# An antibody interface with small, acid-soluble spore protein H

## The site

A binder at this site must reconcile two kinds of chemistry. Amide side chains, carboxylates and exposed backbone call for well-placed hydrogen-bond partners, while neighbouring leucines and a tyrosine offer nonpolar surface. The target is small, acid-soluble spore protein H from Bacillaceae, or possibly one domain of it, and the binder is an antibody Fv.

Target sequence: MRQEVIIIDIQRAQEIMNATNKINVHYRGIPVYLQEVHTNTKTATILPLDELNNEQVVDLDGLFETGP

Starting Fv: VH: QVQLVQSGAEVKKPGSSVKVSCKASGGTFSSYAISWVRQAPGQGLEWMGGISISDGITNYAQKFQGRVTITADESTSTAYMELSSLRSEDTAVYYCARASGRSVGRAFDYWGRGTLVTVSS VL: DIQMTQSPSTLSASVGDRVTITCRASEGVLFMVAWYQQKPGKAPKLLIYKASILQSGVPSRFSGSRSGTEFTLTISSLQPDDFATYYCQQHYNSRPTFGGGTKVEIK

A model of the two together, with the target as the first chain:
């Protein structure tokens, strides 16, 4: 079954980062923890859930939210 | 280098409100969140709420929802916590703390010295 | 809300002892747990974040580890400066919660 993918813009990234409930975020198919959003450069600091010591700064365009 | 300077001790009567300030210096104020944590005498740390400065988003602990208001003024690099309908059980030291990112849900790397609020008749 | 259950509440130890403090999260928080040290009359001080990363300036005798939802702070050889109260905190979501604290007292 194909899972719905929701594009994350700056406002949504801020909402995710400040959420009290877990929101599933992927970077190019890899599940990530959203550590920080850098609005001036339109980038984010992420932690791949399978490489928790591998902090990366990526373009915000590469982030997708997966639905329930 | 990063410092959080809090307003001075207060003595309040039950039913009143208190507003504590937390002025940040060093670093970029808007890049971080500010949280408020209280500690009653002889008790543990209790997170009350916080504000993501640049995002303008507040989060409150359920226990304090409706009684606490947290705001920030970027022009003065100052955060505020107001607690209303004070009771004697609200006697505590109130700390402000800086989160290590824009979200209040990060580790608190810098703390103010605390503000003692005493609620007594 | 995510509950952080910290144990023991009080611990008596001697200088040189290995001290272990545990904290259990009521649900998954990845490795997003911090440890703080607090001395009487002082603000808490961040020791460890992300379960195992030492904050700058923290002595290497402090270490942290994770097994599932259980988190451990270890002091490998207790020093006089280490008699204090320690708190865990989940920093996973935007409602961070603290453990109840562990007072480490001189025996």

Numbering runs sequentially along each chain and follows no antibody convention. The target's site comprises a helical stretch (Q14, E15, M17, N18), strand residues (Y33 to V37, L47) and loops (including A19, T20, L49, L52, E55). All structures and effects described here come from computational prediction, evaluated where the proteins meet, and none is measured. Each trial mutates the best design so far, called the template, and is compared with it.

## The CDR3 loops and light CDR2

The first trial changes R to P at heavy position 102, in CDR3. It seems from the prediction that this variant binds less strongly than the template, which is retained. Heavy R102 lies against target M17 and E36, hydrogen-bonding to E36 through its own backbone and also to the backbone of V37. The variant cannot be placed reliably. Proline lacks a backbone NH and restricts the loop, which may disrupt this arrangement.

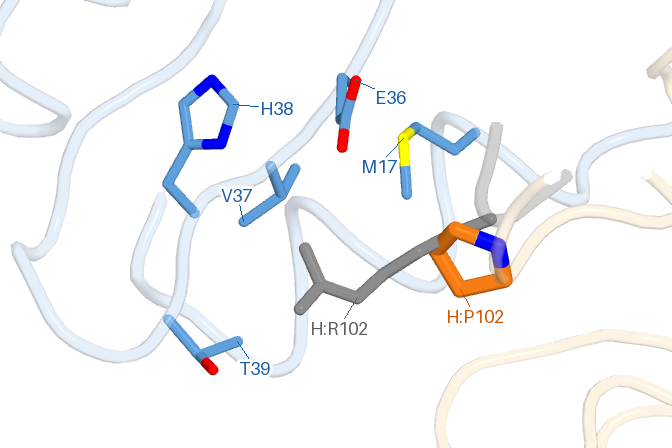
R to P at heavy position 102 beside target M17, E36 and V37, with the old side chain gray, the new one orange and target residues blue. Throughout, dashed lines are the polar contacts of just the one model drawn; some don't hold up in repeat predictions, and the text doesn't count them.

Next, K to Y at light position 50 is combined with S to A at light position 94. Against the target, the pair makes for a better predicted binder and becomes the template. Light Y50 replaces a salt bridge to target E55 with hydrogen bonds to Q35 and E55 and contact with L47. Light A94 gives up serine's hydrogen bonds to the target backbone from M17 to A19, but still rests on N18 and bonds to A19, backbone to backbone. This trial alone cannot apportion the gain.

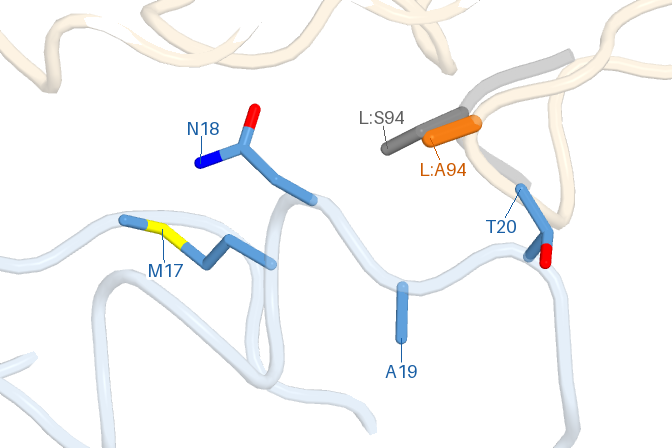
S to A at light position 94, with target M17, N18, A19 and T20.

With S to A at heavy position 52 and A to N at light position 94, the interface is predicted to bind far worse, and neither mutation is kept. In the template, heavy S52 only grazes target N18, whereas light A94 sits against it. The variant has no dependable binding geometry. Crowding by asparagine is plausible, but the two mutations cannot be separated.

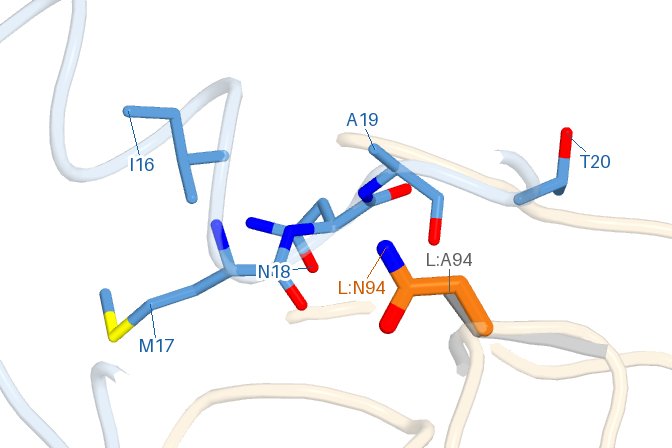
A to N at light position 94, overlaid on the earlier design's pose, near target M17, N18 and A19.

Reverting Y to K at light position 50 gives a variant that seems, in the model, to bind more strongly, and it becomes the template. The salt bridge to target E55 returns in place of tyrosine's contacts, suggesting that a complementary charge suits this spot. Heavy I57 also reaches target E15, while heavy D55 loses its hydrogen bonds to Q14 and N18. Only light A94 now differs from the start, so the earlier gain can be assigned to alanine, despite its lack of a hydroxyl.

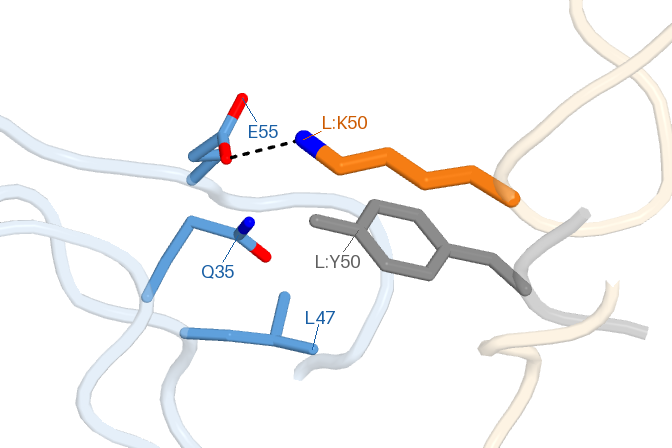
Y to K at light position 50, with target Q35, L47 and E55.

Against the target, R to N at light position 95 makes for an essentially unchanged predicted binder, and the template stands. Arginine leans on target T20, while the shorter asparagine hardly reaches it. That contact evidently contributes little.

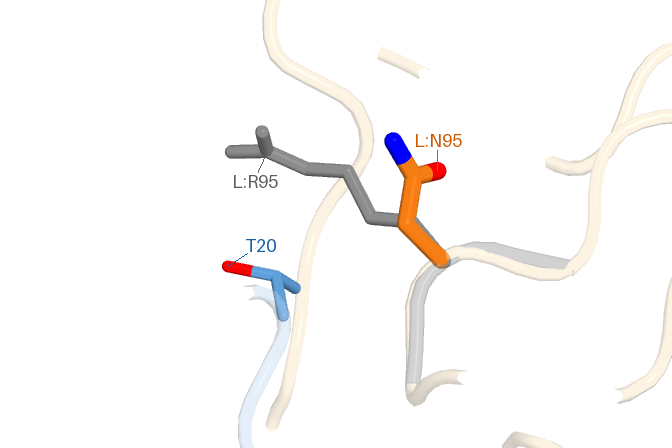
R to N at light position 95, next to target T20.

## The heavy-chain loops across helix and strand

For the variant with D to L at heavy position 55, in CDR2, the modelled interface binds worse, so aspartate stays. Both side chains touch target Q14, but the variant loses the contact of heavy I57 with E15, the bond from heavy N59 to the N18 backbone, and the light K50 salt bridge. New contacts with target Y33 and L47 apparently do not compensate. Leucine may be a poor neighbour for this polar face of the helix.

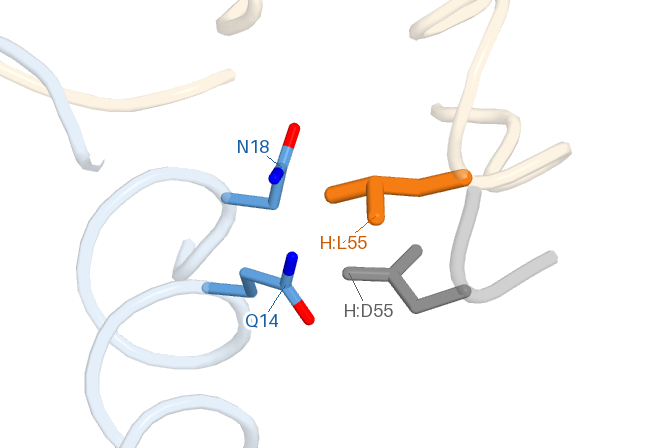
D to L at heavy position 55, with target Q14 and N18.

The variant with R to V at heavy position 106 is predicted to bind far less strongly and is discarded. Arginine extends along target Q35, hydrogen-bonding to Y33 and to the backbone of L34 and Q35. Valine, short and without side-chain donors, holds no lasting contact, and heavy R102 also loses its grip on target E36 and V37. The arginine probably anchors CDR3 along the strand.

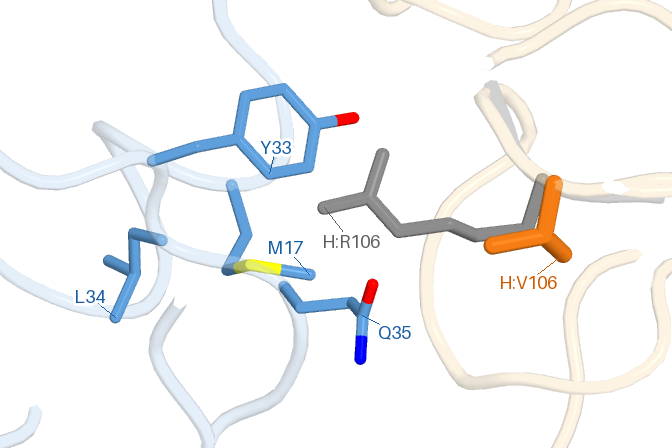
R to V at heavy position 106, with target M17, Y33, L34 and Q35.

Against the target, S to P at heavy position 103 makes for a far worse predicted binder, leaving the template in place. Serine nestles against target M17 and hydrogen-bonds to its backbone. Proline instead lies loosely near Q35 and E55, and heavy R102 exchanges target E36 for a salt bridge with E55. The loop appears to shift its footing once the serine is gone.

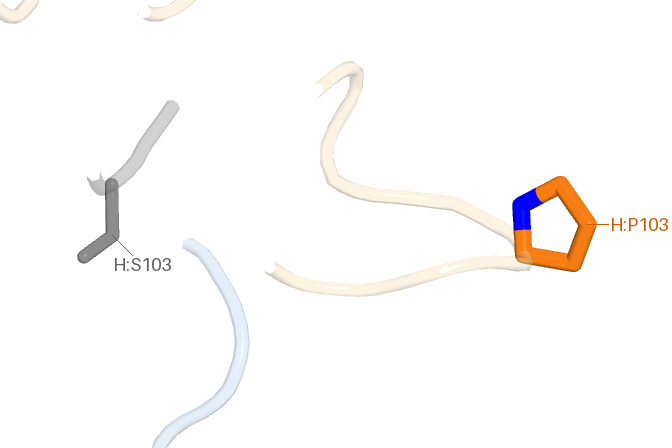
S to P at heavy position 103, with the old binder overlaid on the new pose and no target residue near enough to be drawn.

With N to V at heavy position 59, the interface is computed to bind better, and valine enters the template. Asparagine hydrogen-bonds to the backbone of target N18, whereas valine makes nonpolar contact with that residue. The backbone of heavy R102 gains a hydrogen bond to N18, and light A94 loses its bond to target A19. As at light position 94, a compact nonpolar group may fit beside N18 at less cost in desolvation than a polar one.

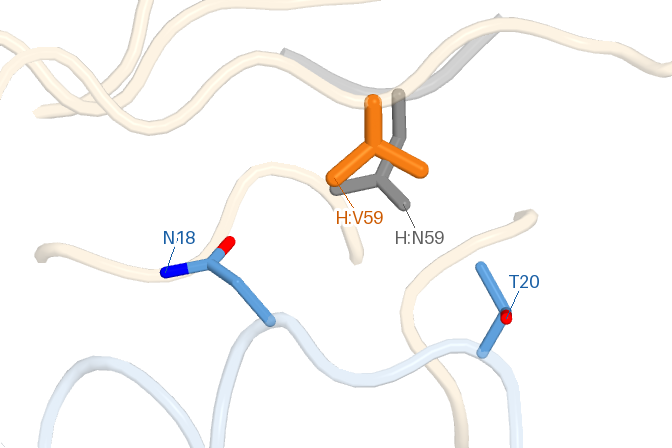
N to V at heavy position 59, with target N18 and T20.

## Around target Y33 and the leucine patch

R to K at heavy position 106 is next paired with Y to H at light position 92. It seems from the model that this variant binds far less strongly, and it is set aside. Light H92 preserves tyrosine's contact and backbone hydrogen bond with target Y33. Heavy K106 still bonds to the target Q35 backbone but no longer to Y33 or L34. This suggests that charge alone cannot replace the broad guanidinium group, although histidine may share the responsibility.

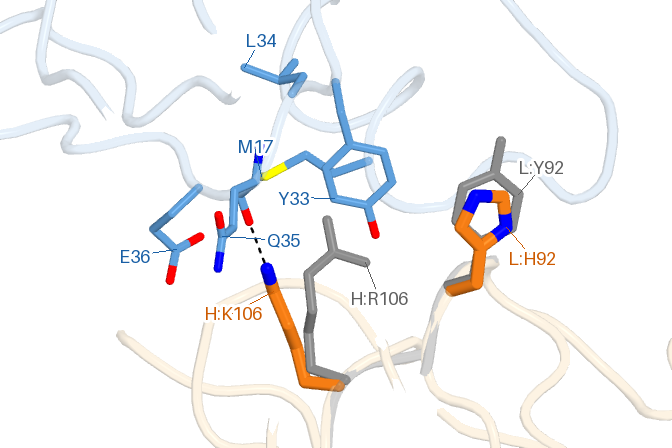
R to K at heavy position 106 and Y to H at light position 92, with target Y33, L34 and Q35.

Against the target, F to D at light position 31, in CDR1, makes for a predicted binder of about the same strength, and is not adopted. Phenylalanine covers target L47 and L52, while aspartate touches only L52. The light K50 salt bridge also disappears, but light L30 reaches target L52 and heavy R106 settles against Y33. These adjustments may offset the losses.

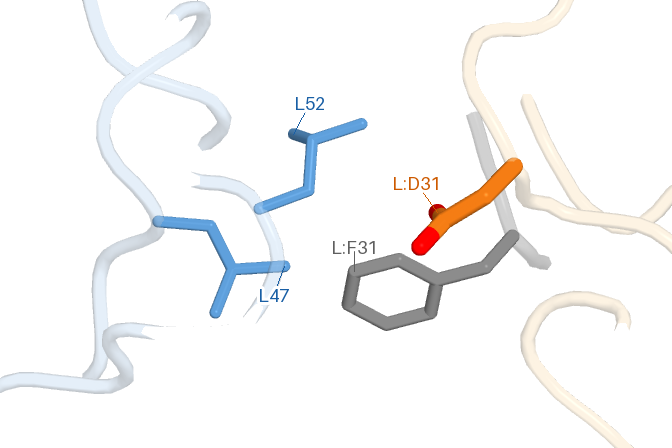
F to D at light position 31, with target L47 and L52.

For the variant with F to L at light position 31, the modelled interface binds no differently, so phenylalanine remains. Leucine likewise keeps target L52 and gives up L47, with the same new contacts from light L30 and heavy R106. Since an acid and a hydrocarbon fare alike, this position is probably not tightly enclosed.

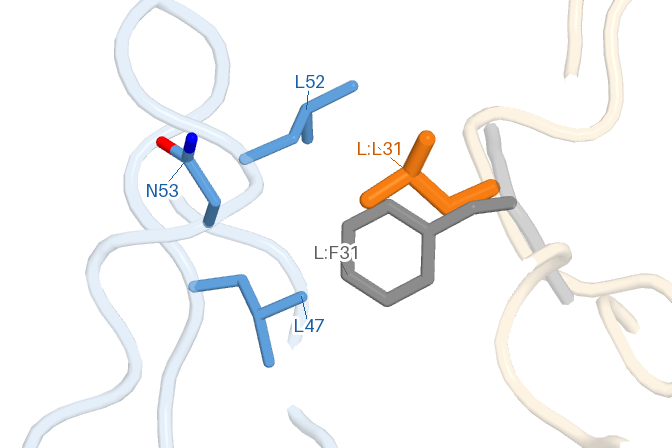
F to L at light position 31, with target L47, L52 and N53.

## The helix end and the light-chain rim

The variant with S to H at heavy position 103 is expected to bind far less strongly than the template and is dropped. Histidine touches target M17 and E36 but lacks serine's hydrogen bond to the M17 backbone. Heavy S54, I57 and R102 also lose contacts with the target helix, suggesting that the ring pushes the loops away from it.

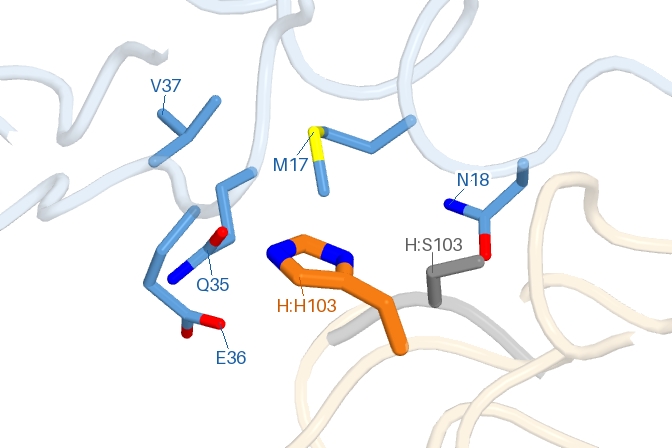
S to H at heavy position 103, with target M17, N18, Q35 and E36.

Against the target, F to Y at light position 31 leaves the predicted binder much as it was, and the template is unchanged. Tyrosine covers target L47 and L52 as phenylalanine does, and its hydroxyl finds no partner. Heavy R102 gains contact with target Q14, without evident benefit.

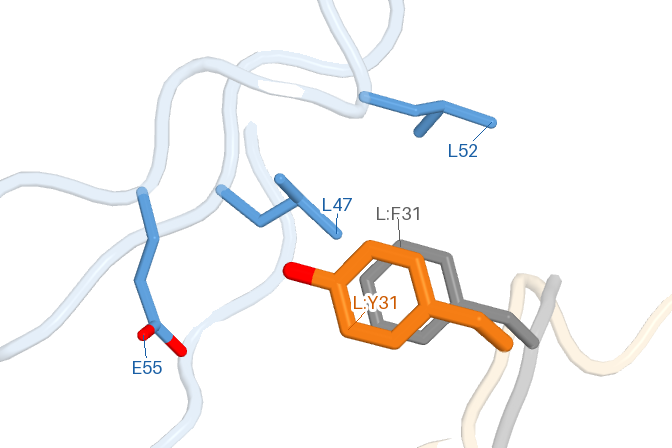
F to Y at light position 31, with target L47, L52 and E55.

With L to K at light position 30, the interface is predicted to bind far worse, and leucine is kept. Light L30 rests against target Y33 and L49, whereas the lysine variant yields no trustworthy pose. A charge is probably costly on this nonpolar surface, in contrast to the tolerant position next door.

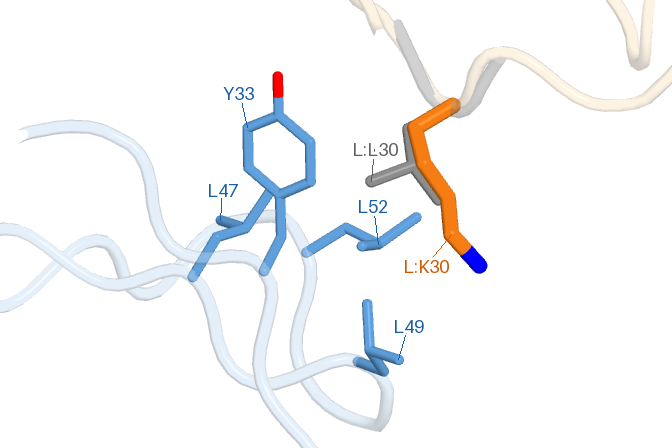
L to K at light position 30, overlaid on the earlier design's pose, with target Y33, L47, L49 and L52.

It seems from the prediction that the variant with A to M at light position 94 binds far less strongly, so alanine stays. Alanine fits against target N18, but with methionine the complex cannot be modelled with confidence. Serine and alanine are both accommodated here, while the asparagine and methionine variants are not, which points to a size limit.

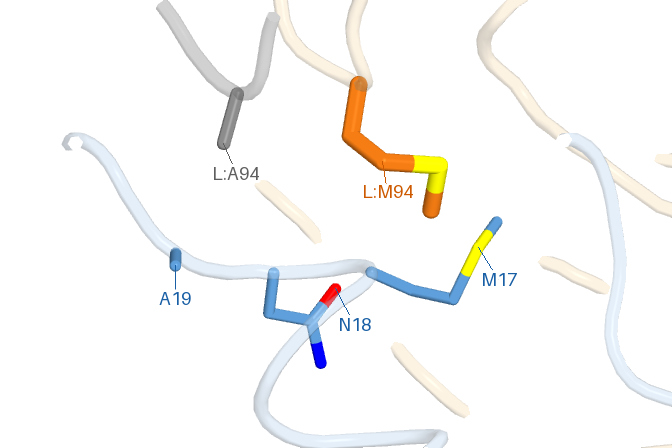
A to M at light position 94, with target M17, N18 and A19.

Against the target, S to I at heavy position 52 together with Y to D at light position 92 makes for a far worse predicted binder, and neither is carried forward. Heavy I52 contacts target N18 more fully than serine, but heavy I57 loses E15 and N18. Light D92 forms a salt bridge with target K22 while abandoning tyrosine's contact and backbone bond with Y33. Either crowding at the helix or the uncovering of Y33 could explain the decline.

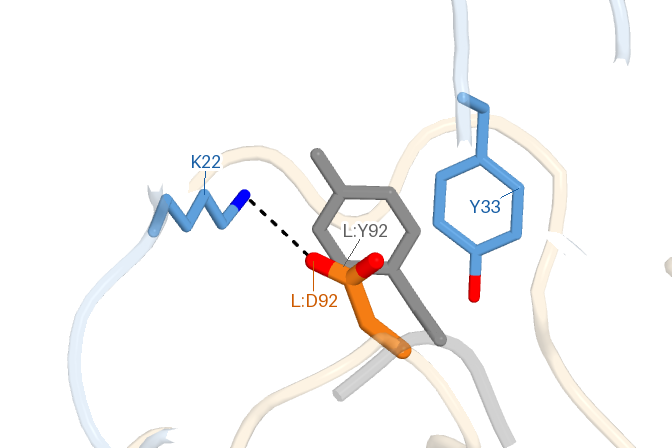
Y to D at light position 92, with target K22 and Y33.

For the variant with S to N at heavy position 103, the computed interface binds far worse, and the template is retained. Asparagine still touches target M17, but hydrogen-bonds to N18 instead of the M17 backbone. Heavy R102 loses its backbone bonds to target N18 and E36. Proline, histidine and asparagine all forfeit the bond to M17, so serine's small size and precisely placed hydroxyl probably both matter.

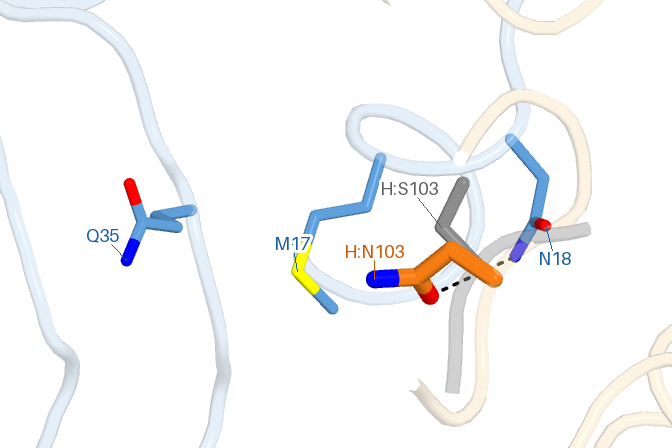
S to N at heavy position 103, with target M17, N18 and Q35.

## The interface as a whole

The best design carries S to A at light position 94 and N to V at heavy position 59. It is predicted to bind far better than the starting Fv, with a confidently modelled interface.

Final Fv: VH: QVQLVQSGAEVKKPGSSVKVSCKASGGTFSSYAISWVRQAPGQGLEWMGGISISDGITVYAQKFQGRVTITADESTSTAYMELSSLRSEDTAVYYCARASGRSVGRAFDYWGRGTLVTVSS VL: DIQMTQSPSTLSASVGDRVTITCRASEGVLFMVAWYQQKPGKAPKLLIYKASILQSGVPSRFSGSRSGTEFTLTISSLQPDDFATYYCQQHYNARPTFGGGTKVEIK

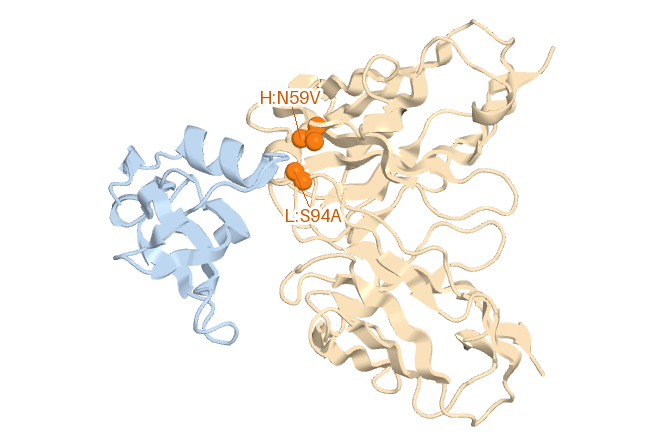
The final complex, with the target pale blue, the binder pale orange and side chains that differ from the start shown as orange spheres.

The predictions favor a binder whose heavy CDR3 bridges the target's helix and strand through hydrogen bonds to exposed backbone. That means serine at heavy 103 against target M17, arginine at heavy 106 along Y33 to Q35, and a residue at heavy 102, here arginine, whose backbone can bond to E36. Beside target N18 they favor compact nonpolar side chains, alanine at light 94 and valine at heavy 59. Leucine at light 30 suits target Y33 and L49, lysine is preferred to tyrosine at light 50 opposite E55, and aspartate to leucine at heavy 55 beside Q14. Light Y92 and heavy S52 are sensible to retain, although neither is tested alone. Light positions 31 and 95 tolerate the substitutions tried.

The predictions disfavor proline at heavy 102 or 103, larger side chains at heavy 103 or light 94, a short nonpolar residue at heavy 106, and a positive charge at light 30. On this surface, a close fit appears to count for more than an added polar contact.